Target, small ribosomal subunit protein bS20 from Nitrospirota: MPVVHKSTIRRARQSVKRHDRNRATLGALKSLVKKVQAAVAEKKIEDATVSLRQATSALGKAVTKGVMKPNTASRRIARLTLHVNSLSASRS

Starting nanobody, numbered sequentially along the chain: EVQLVESGGGLVQPGRSLTLSCAASGFSSPIKNGGWYRQAPGKQRELVAAIVDDETDYADSVKGRFTISRDNAKNSIYLQMNSLRPEDTALYYCAAAEPGSIQAYWGQGTQVTVSS

Folding the sequences together gives this model.
Amino acid sequence: MPVVHKSTIRRARQSVKRHDRNRATLGALKSLVKKVQAAVAEKKIEDATVSLRQATSALGKAVTKGVMKPNTASRRIARLTLHVNSLSASRS
Amino acid sequence: EVQLVESGGGLVQPGRSLTLSCAASGFSSPIKNGGWYRQAPGKQRELVAAIVDDETDYADSVKGRFTISRDNAKNSIYLQMNSLRPEDTALYYCAAAEPGSIQAYWGQGTQVTVSS
Repeated sequence: MPVVHKSTIRRARQSVKRHDRNRATLGALKSLVKKVQAAVAEKKIEDATVSLRQATSALGKAVTKGVMKPNTASRRIARLTLHVNSLSASRS
Repeated sequence: EVQLVESGGGLVQPGRSLTLSCAASGFSSPIKNGGWYRQAPGKQRELVAAIVDDETDYADSVKGRFTISRDNAKNSIYLQMNSLRPEDTALYYCAAAEPGSIQAYWGQGTQVTVSS
């Protein structure tokens, strides 16, 4: 009978826990990104600004959790910001 | 202080080309993320082209005709506009976004008019 190493069992348990956390994080990100996109499409500048802040925070957390690479999160934040900026009426 | 200054606009005939420039100053590092927007009279401002690091994106109406680029040494973003059409007539704005932040900076705009 083969003997299963405790390190193998522990790694399997850690992998399942990490996958569950990653799925929840990615799902929350997807929902927030959709809120930003919807607010931009509906021309709701205040909603888009609030949703952008929420999405930016969630992307930063995804990086901290190891779910997303820093450069990927930075690119997504910049892209969302540029799209929300199409709603801005402020001069510069 | 941070400033963005657009230049290169003007009056041109249909089918001609223009290059818009956006020079950034006052930033602590060269800008990596920016875009060009345009607003025609009576219309909402639209994103025409974006550059995020090395990735570019374009509005469908300008794909194949417009090219966005960045020169890190000059801290500038450019918009090459080829095969210009009367519907490209608008006030063109440059914007820059800080990495990892929602803070954006804007220029005052440069007018592009495409007419016979």

Every structure and outcome here is computed, with no binding measurement behind it.

## Design 1: G100F

Binder G100, in CDR3, grazes target S74 and I77. Is G100F worth keeping?

Prediction: Not especially; binding barely changes. Phenylalanine rests against target P70, A73, S74 and I77, yet the added contact brings no clear benefit. G100 stays.

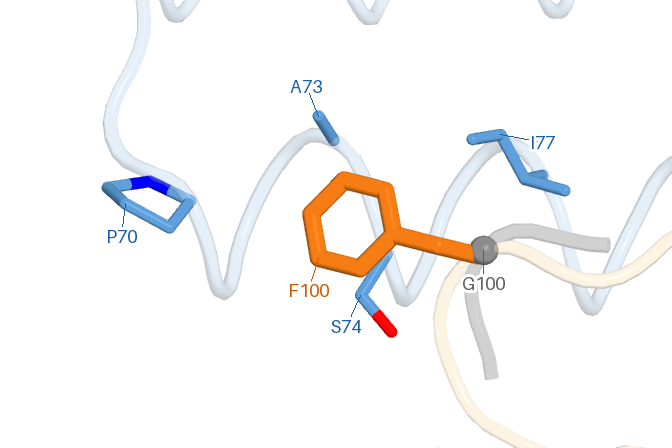
G100F beside target P70, A73, S74 and I77, with the old side chain gray, the new one orange and target residues blue. Here and below, any dashes link polar atoms that lie close in one sampled model; the text follows the consensus of the predictions, so the two can differ.

## Design 2: V52T

Binder V52, in CDR2, lies against target R75, A78 and R79. Does V52T make a better binder than the starting design?

Prediction: No, a poorer one, without a reliable pose. Threonine swaps a methyl for a hydroxyl, which probably suits the alanine and arginine stems less well.

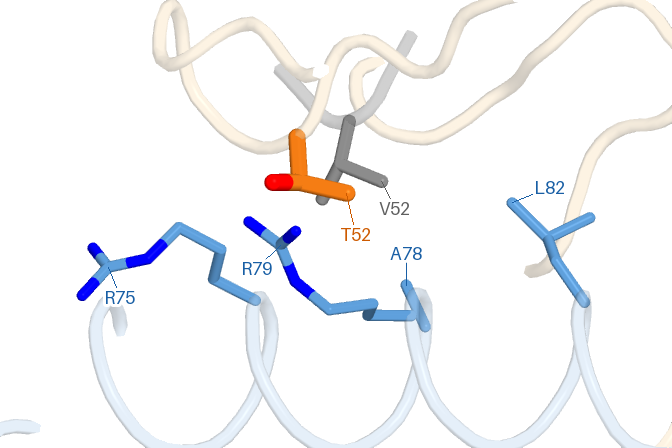
V52T among target R75, A78, R79 and L82.

## Design 3: D53L

Binder D53, in CDR2, just reaches target R75. Is D53L positive, negative or null for affinity?

Prediction: Negative, most likely. The binder's placement becomes uncertain, perhaps because leucine loses the attraction to arginine.

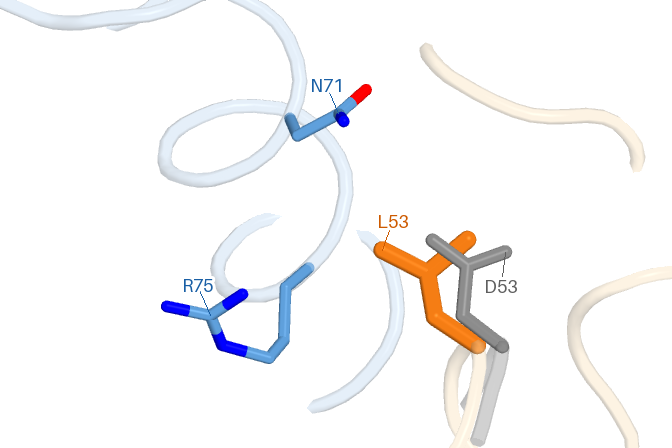
D53L near target N71 and R75.

## Design 4: G35M+E55D

Binder G35, in CDR1, brushes target L82, while E55, in CDR2, forms salt bridges with target R75 and R79. How does G35M+E55D affect the bound state?

Prediction: It is destabilised, with no clear pose. Methionine may crowd the interface, or the shorter acid may fall short of the arginines.

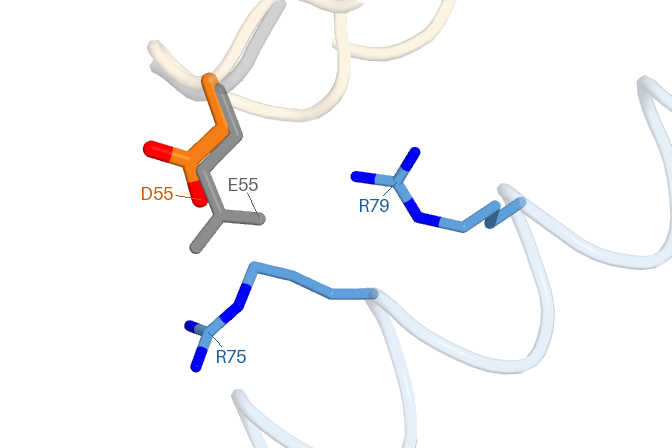
E55D laid onto the earlier pose, with target R75 and R79.

## Design 5: D57E

Binder D57, in CDR2, forms a salt bridge with target R79. How would the binder fare with D57E?

Prediction: Likely better than the starting design. Glutamate keeps the bridge and adds a hydrogen bond to target H83, presumably through its longer reach. D57E is carried forward.

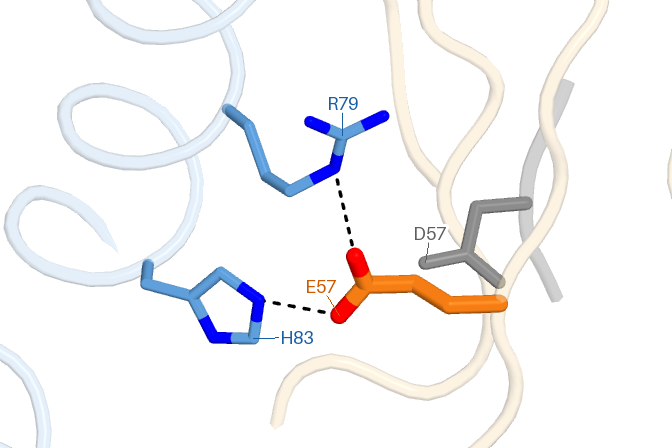
D57E with target R79 and H83.

## Design 6: I102T

Binder I102, in CDR3, leans on target L52. Is I102T worth adopting?

Prediction: No, binding declines and the pose is doubtful. A smaller, polar side chain probably covers that leucine poorly.

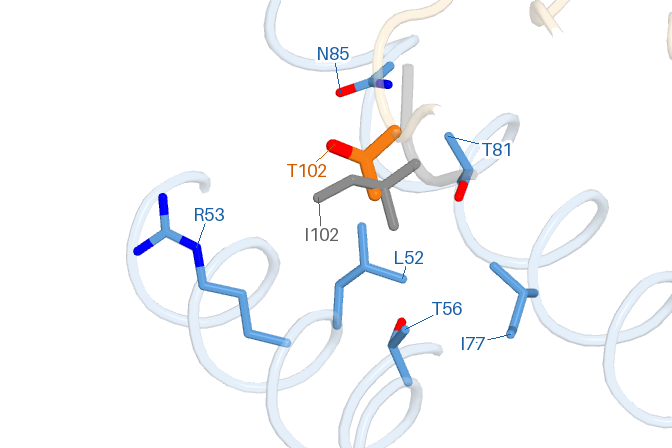
I102T near target L52, T56, I77 and T81.

## Design 7: N33D+V52T

Binder N33, in CDR1, contacts target A78, and binder V52 now meets target R75 and R79. Does N33D+V52T beat the best design so far?

Prediction: No, it binds far more poorly, with no dependable pose. V52T alone cost less, so N33D may add harm, although that comparison predates D57E.

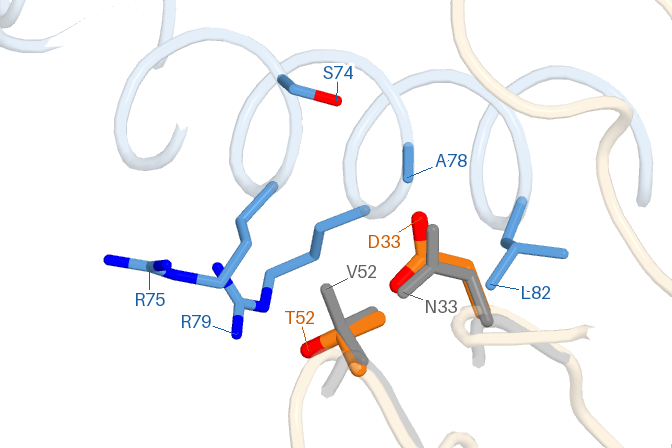
N33D+V52T laid onto the earlier pose, with target S74, R75, A78, R79 and L82.

## Design 8: D53P

In the best design so far, binder D53 lies against target R75 and forms a salt bridge with it. How would you rate D53P for affinity?

Prediction: Strongly negative, most likely, with the placement unresolved. Proline removes the charge and may also distort CDR2.

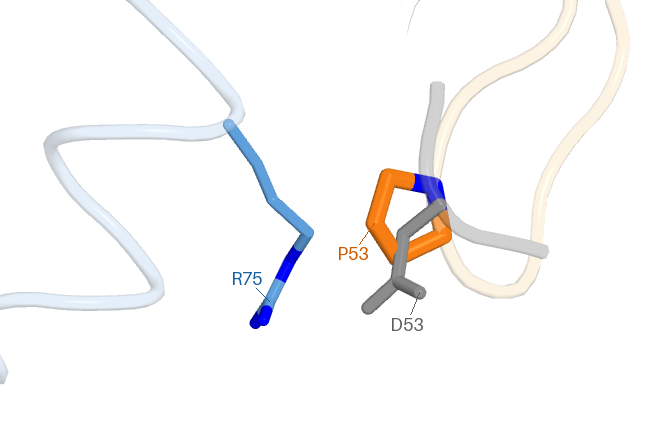
D53P laid onto the earlier pose, beside target R75.

## Design 9: D53Y+E55M

Binder D53 and E55 pair with target R75 and R79, respectively. What does D53Y+E55M do to the bound state?

Prediction: It is destabilised, and no convincing pose emerges. Losing acids opposite arginines is a plausible cause, though neither change is isolated.

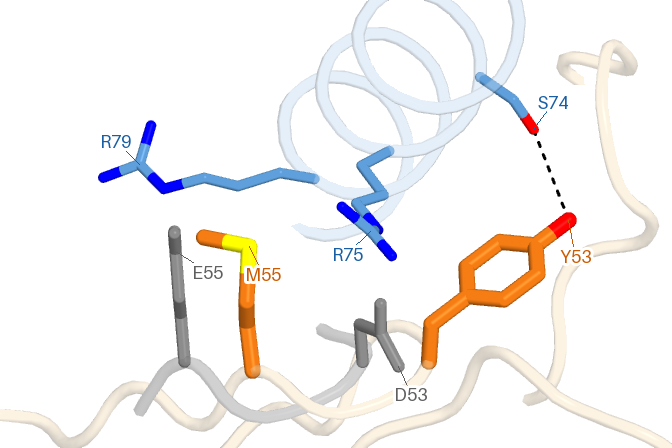
D53Y+E55M near target S74, R75 and R79.

## Design 10: N33S+I102L

Binder N33 touches target A78, and binder I102 touches target L52. How would N33S+I102L fare?

Prediction: Likely far worse than the best design so far, with an uncertain pose. Both changes look mild, so exact shape may matter at either site.

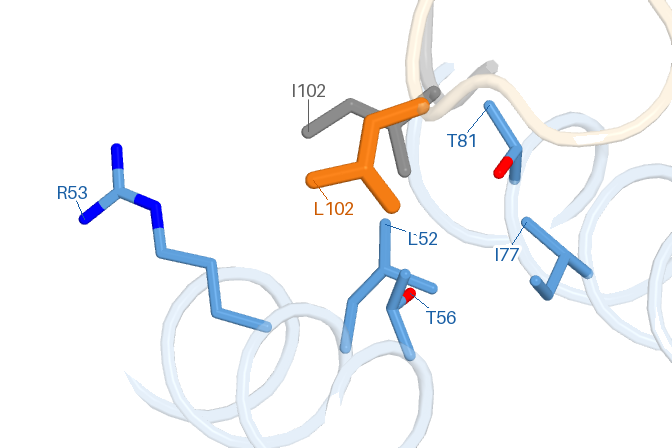
I102L near target L52, T56, I77 and T81.

## Design 11: V52P

Binder V52 still rests on target R75 and R79. Would V52P be worth keeping?

Prediction: No, binding declines sharply, leaving no trustworthy pose. Proline lacks a backbone NH and may disrupt the strand entering the CDR2 turn.

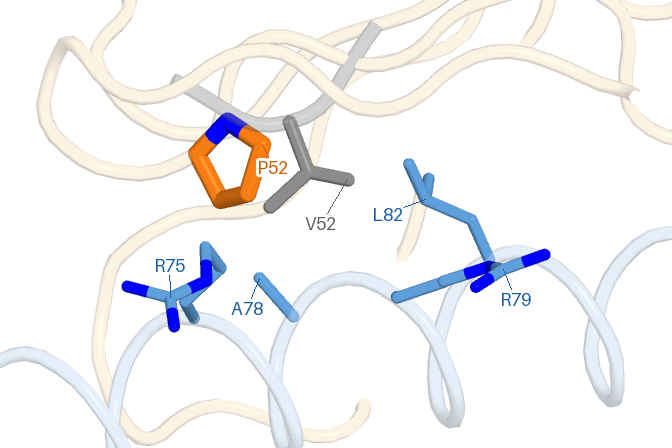
V52P among target R75, A78, R79 and L82.

## Design 12: G35Y

Binder G35 only skims target L82. Is the G35Y version a better binder?

Prediction: No, it is poorer and cannot be placed reliably. Together with the earlier design containing G35M, this suggests little room for bulk here.

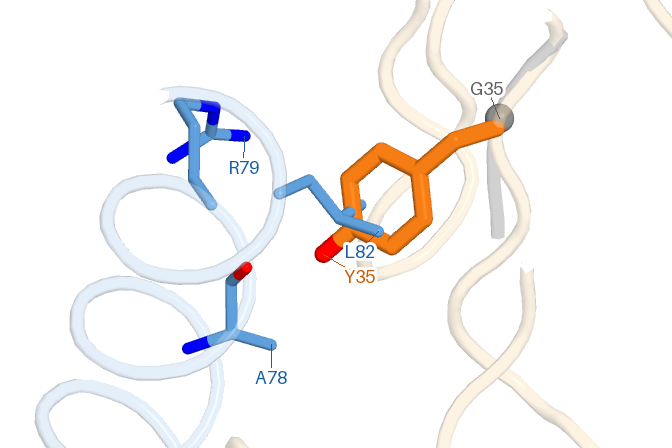
G35Y laid onto the earlier pose, with target A78, R79 and L82.

## Design 13: A104L

Binder A104, in CDR3, makes faint contact with target T81 and N85. Is A104L positive, negative or null for affinity?

Prediction: Strongly positive, most likely. Leucine settles against target T81, L82 and N85, probably filling space that alanine leaves empty. Binder L47 also gains contact with target L82, and binder V52 with target A78. A104L is carried forward alongside D57E.

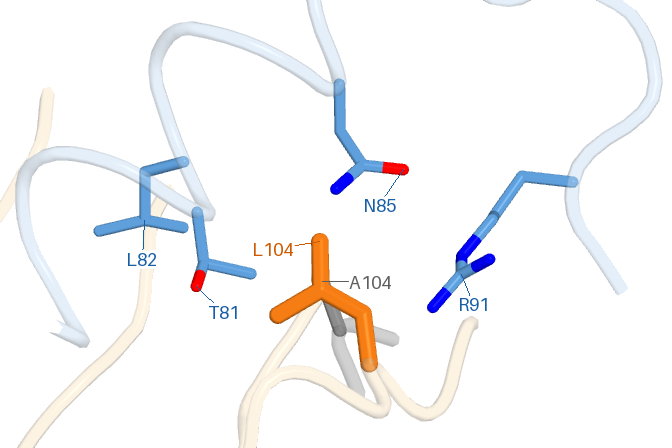
A104L with target T81, L82, N85 and R91.

## Design 14: V52I+G100L

Binder V52 contacts target R75, A78 and R79, while the backbone of binder G100 hydrogen-bonds to target S74. How does V52I+G100L affect the bound state?

Prediction: It is stabilised. Isoleucine keeps valine's partners, and leucine retains the backbone bond while reaching target P70 and A73. Elsewhere, binder Q44 hydrogen-bonds to the target L87 backbone, the binder G107 backbone bonds to target R91, and binder A97 meets target A78. Fuller nonpolar packing may explain the gain, but neither change can be credited alone. Both are carried forward.

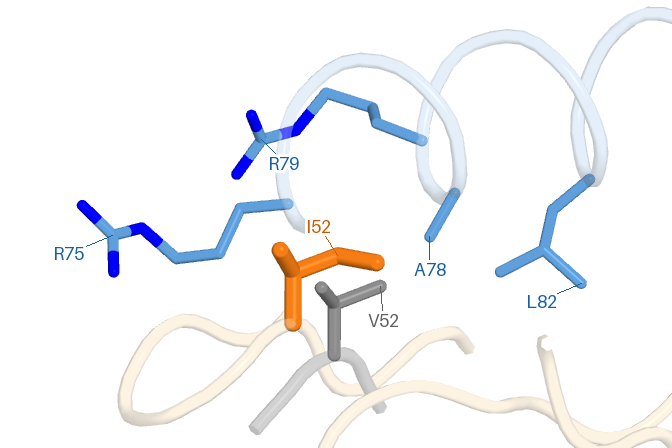
V52I among target R75, A78, R79 and L82.

## Design 15: A50I

Binder A50, in CDR2, scarcely reaches target L82. How would the binder fare with A50I?

Prediction: Likely on par with the best design so far. Isoleucine makes fuller contact with L82, which may already be well covered. A50 stays.

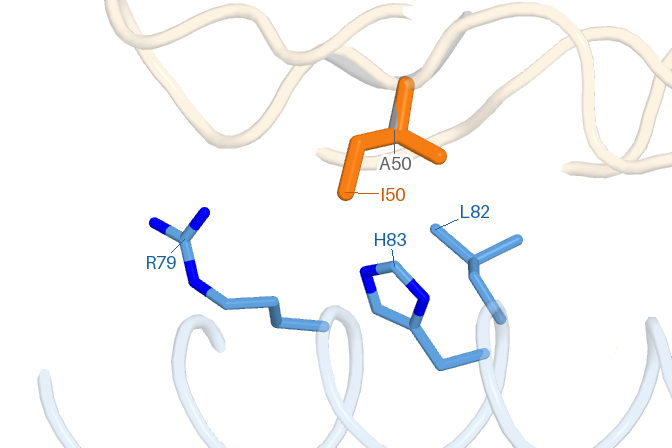
A50I beside target R79, L82 and H83.

## Design 16: A97G

Binder A97, in CDR3, sits against target A78. Is A97G worth adopting?

Prediction: Not especially; binding barely changes. Glycine makes no lasting target contact, and binder L100 trades target P70 for S74 and I77. Binder Q44 and Y93 lose their contacts with target L87 and R91, respectively. Gains and losses may offset each other, and A97 stays.

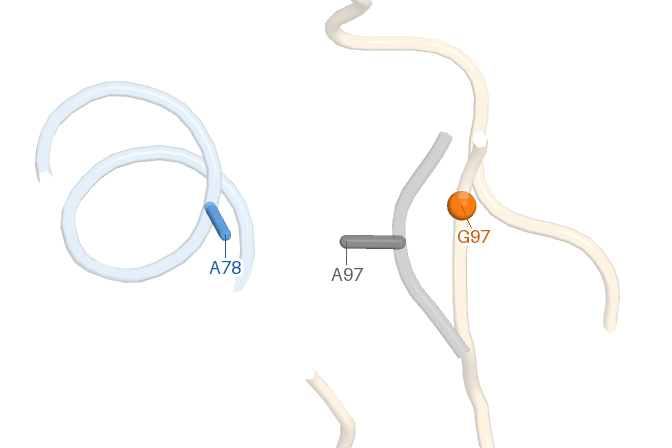
A97G beside target A78.

## Design 17: N33D+S101F

Binder N33 rests on target A78, while S101, in CDR3, grazes target I77 and T81. Does N33D+S101F make a better binder?

Prediction: No, a far poorer one. Both positions keep their contacts, and binder L100 trades target P70 for S74, which hardly explains the loss. N33D appears in both this design and Design 7, but is never tested alone.

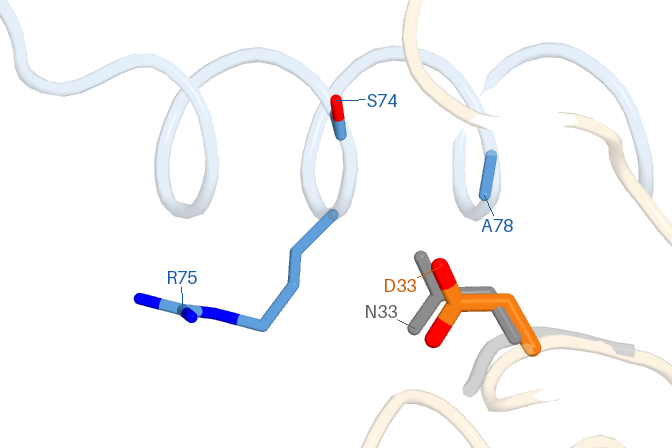
N33D near target S74, R75 and A78.

## What this target wants

The best design overall carries V52I+D57E+G100L+A104L and is predicted to bind far better than the start, with a confidently modelled interface.

Final sequence: EVQLVESGGGLVQPGRSLTLSCAASGFSSPIKNGGWYRQAPGKQRELVAAIIDDETEYADSVKGRFTISRDNAKNSIYLQMNSLRPEDTALYYCAAAEPLSIQLYWGQGTQVTVSS

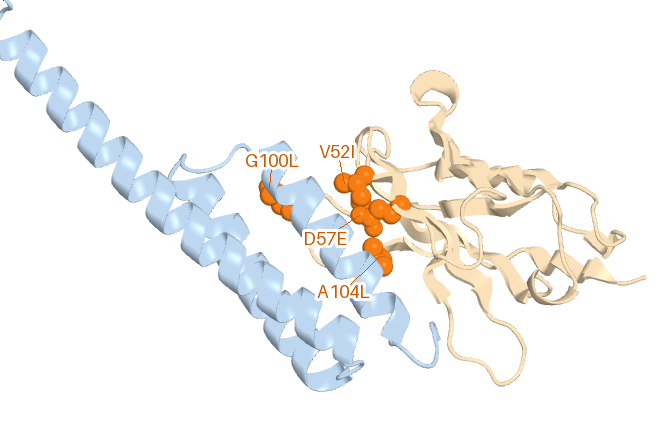
The final complex, with the target pale blue, the binder pale orange and side chains that differ from the start as orange spheres.

The predictions favor acids at binder positions 53, 55 and 57, facing target R75 and R79, with glutamate at 57 also reaching H83. They favor aliphatic side chains against the target's helices: binder I52 over R75, A78 and R79, L100 by P70 and A73, I102 on L52 and T56, and especially L104 against T81, L82 and N85. The binder's framework residues, including Y37, R45, L47 and W106, extend the interface along target L82 to R91, though no design changes them.

The predictions argue against threonine at binder 52 or 102, proline at 52 or 53, bulk at 35 and removing the CDR2 acids. Keeping N33 looks prudent, on evidence from paired changes only. Extra contact alone, as with G100F or A50I, need not improve predicted binding.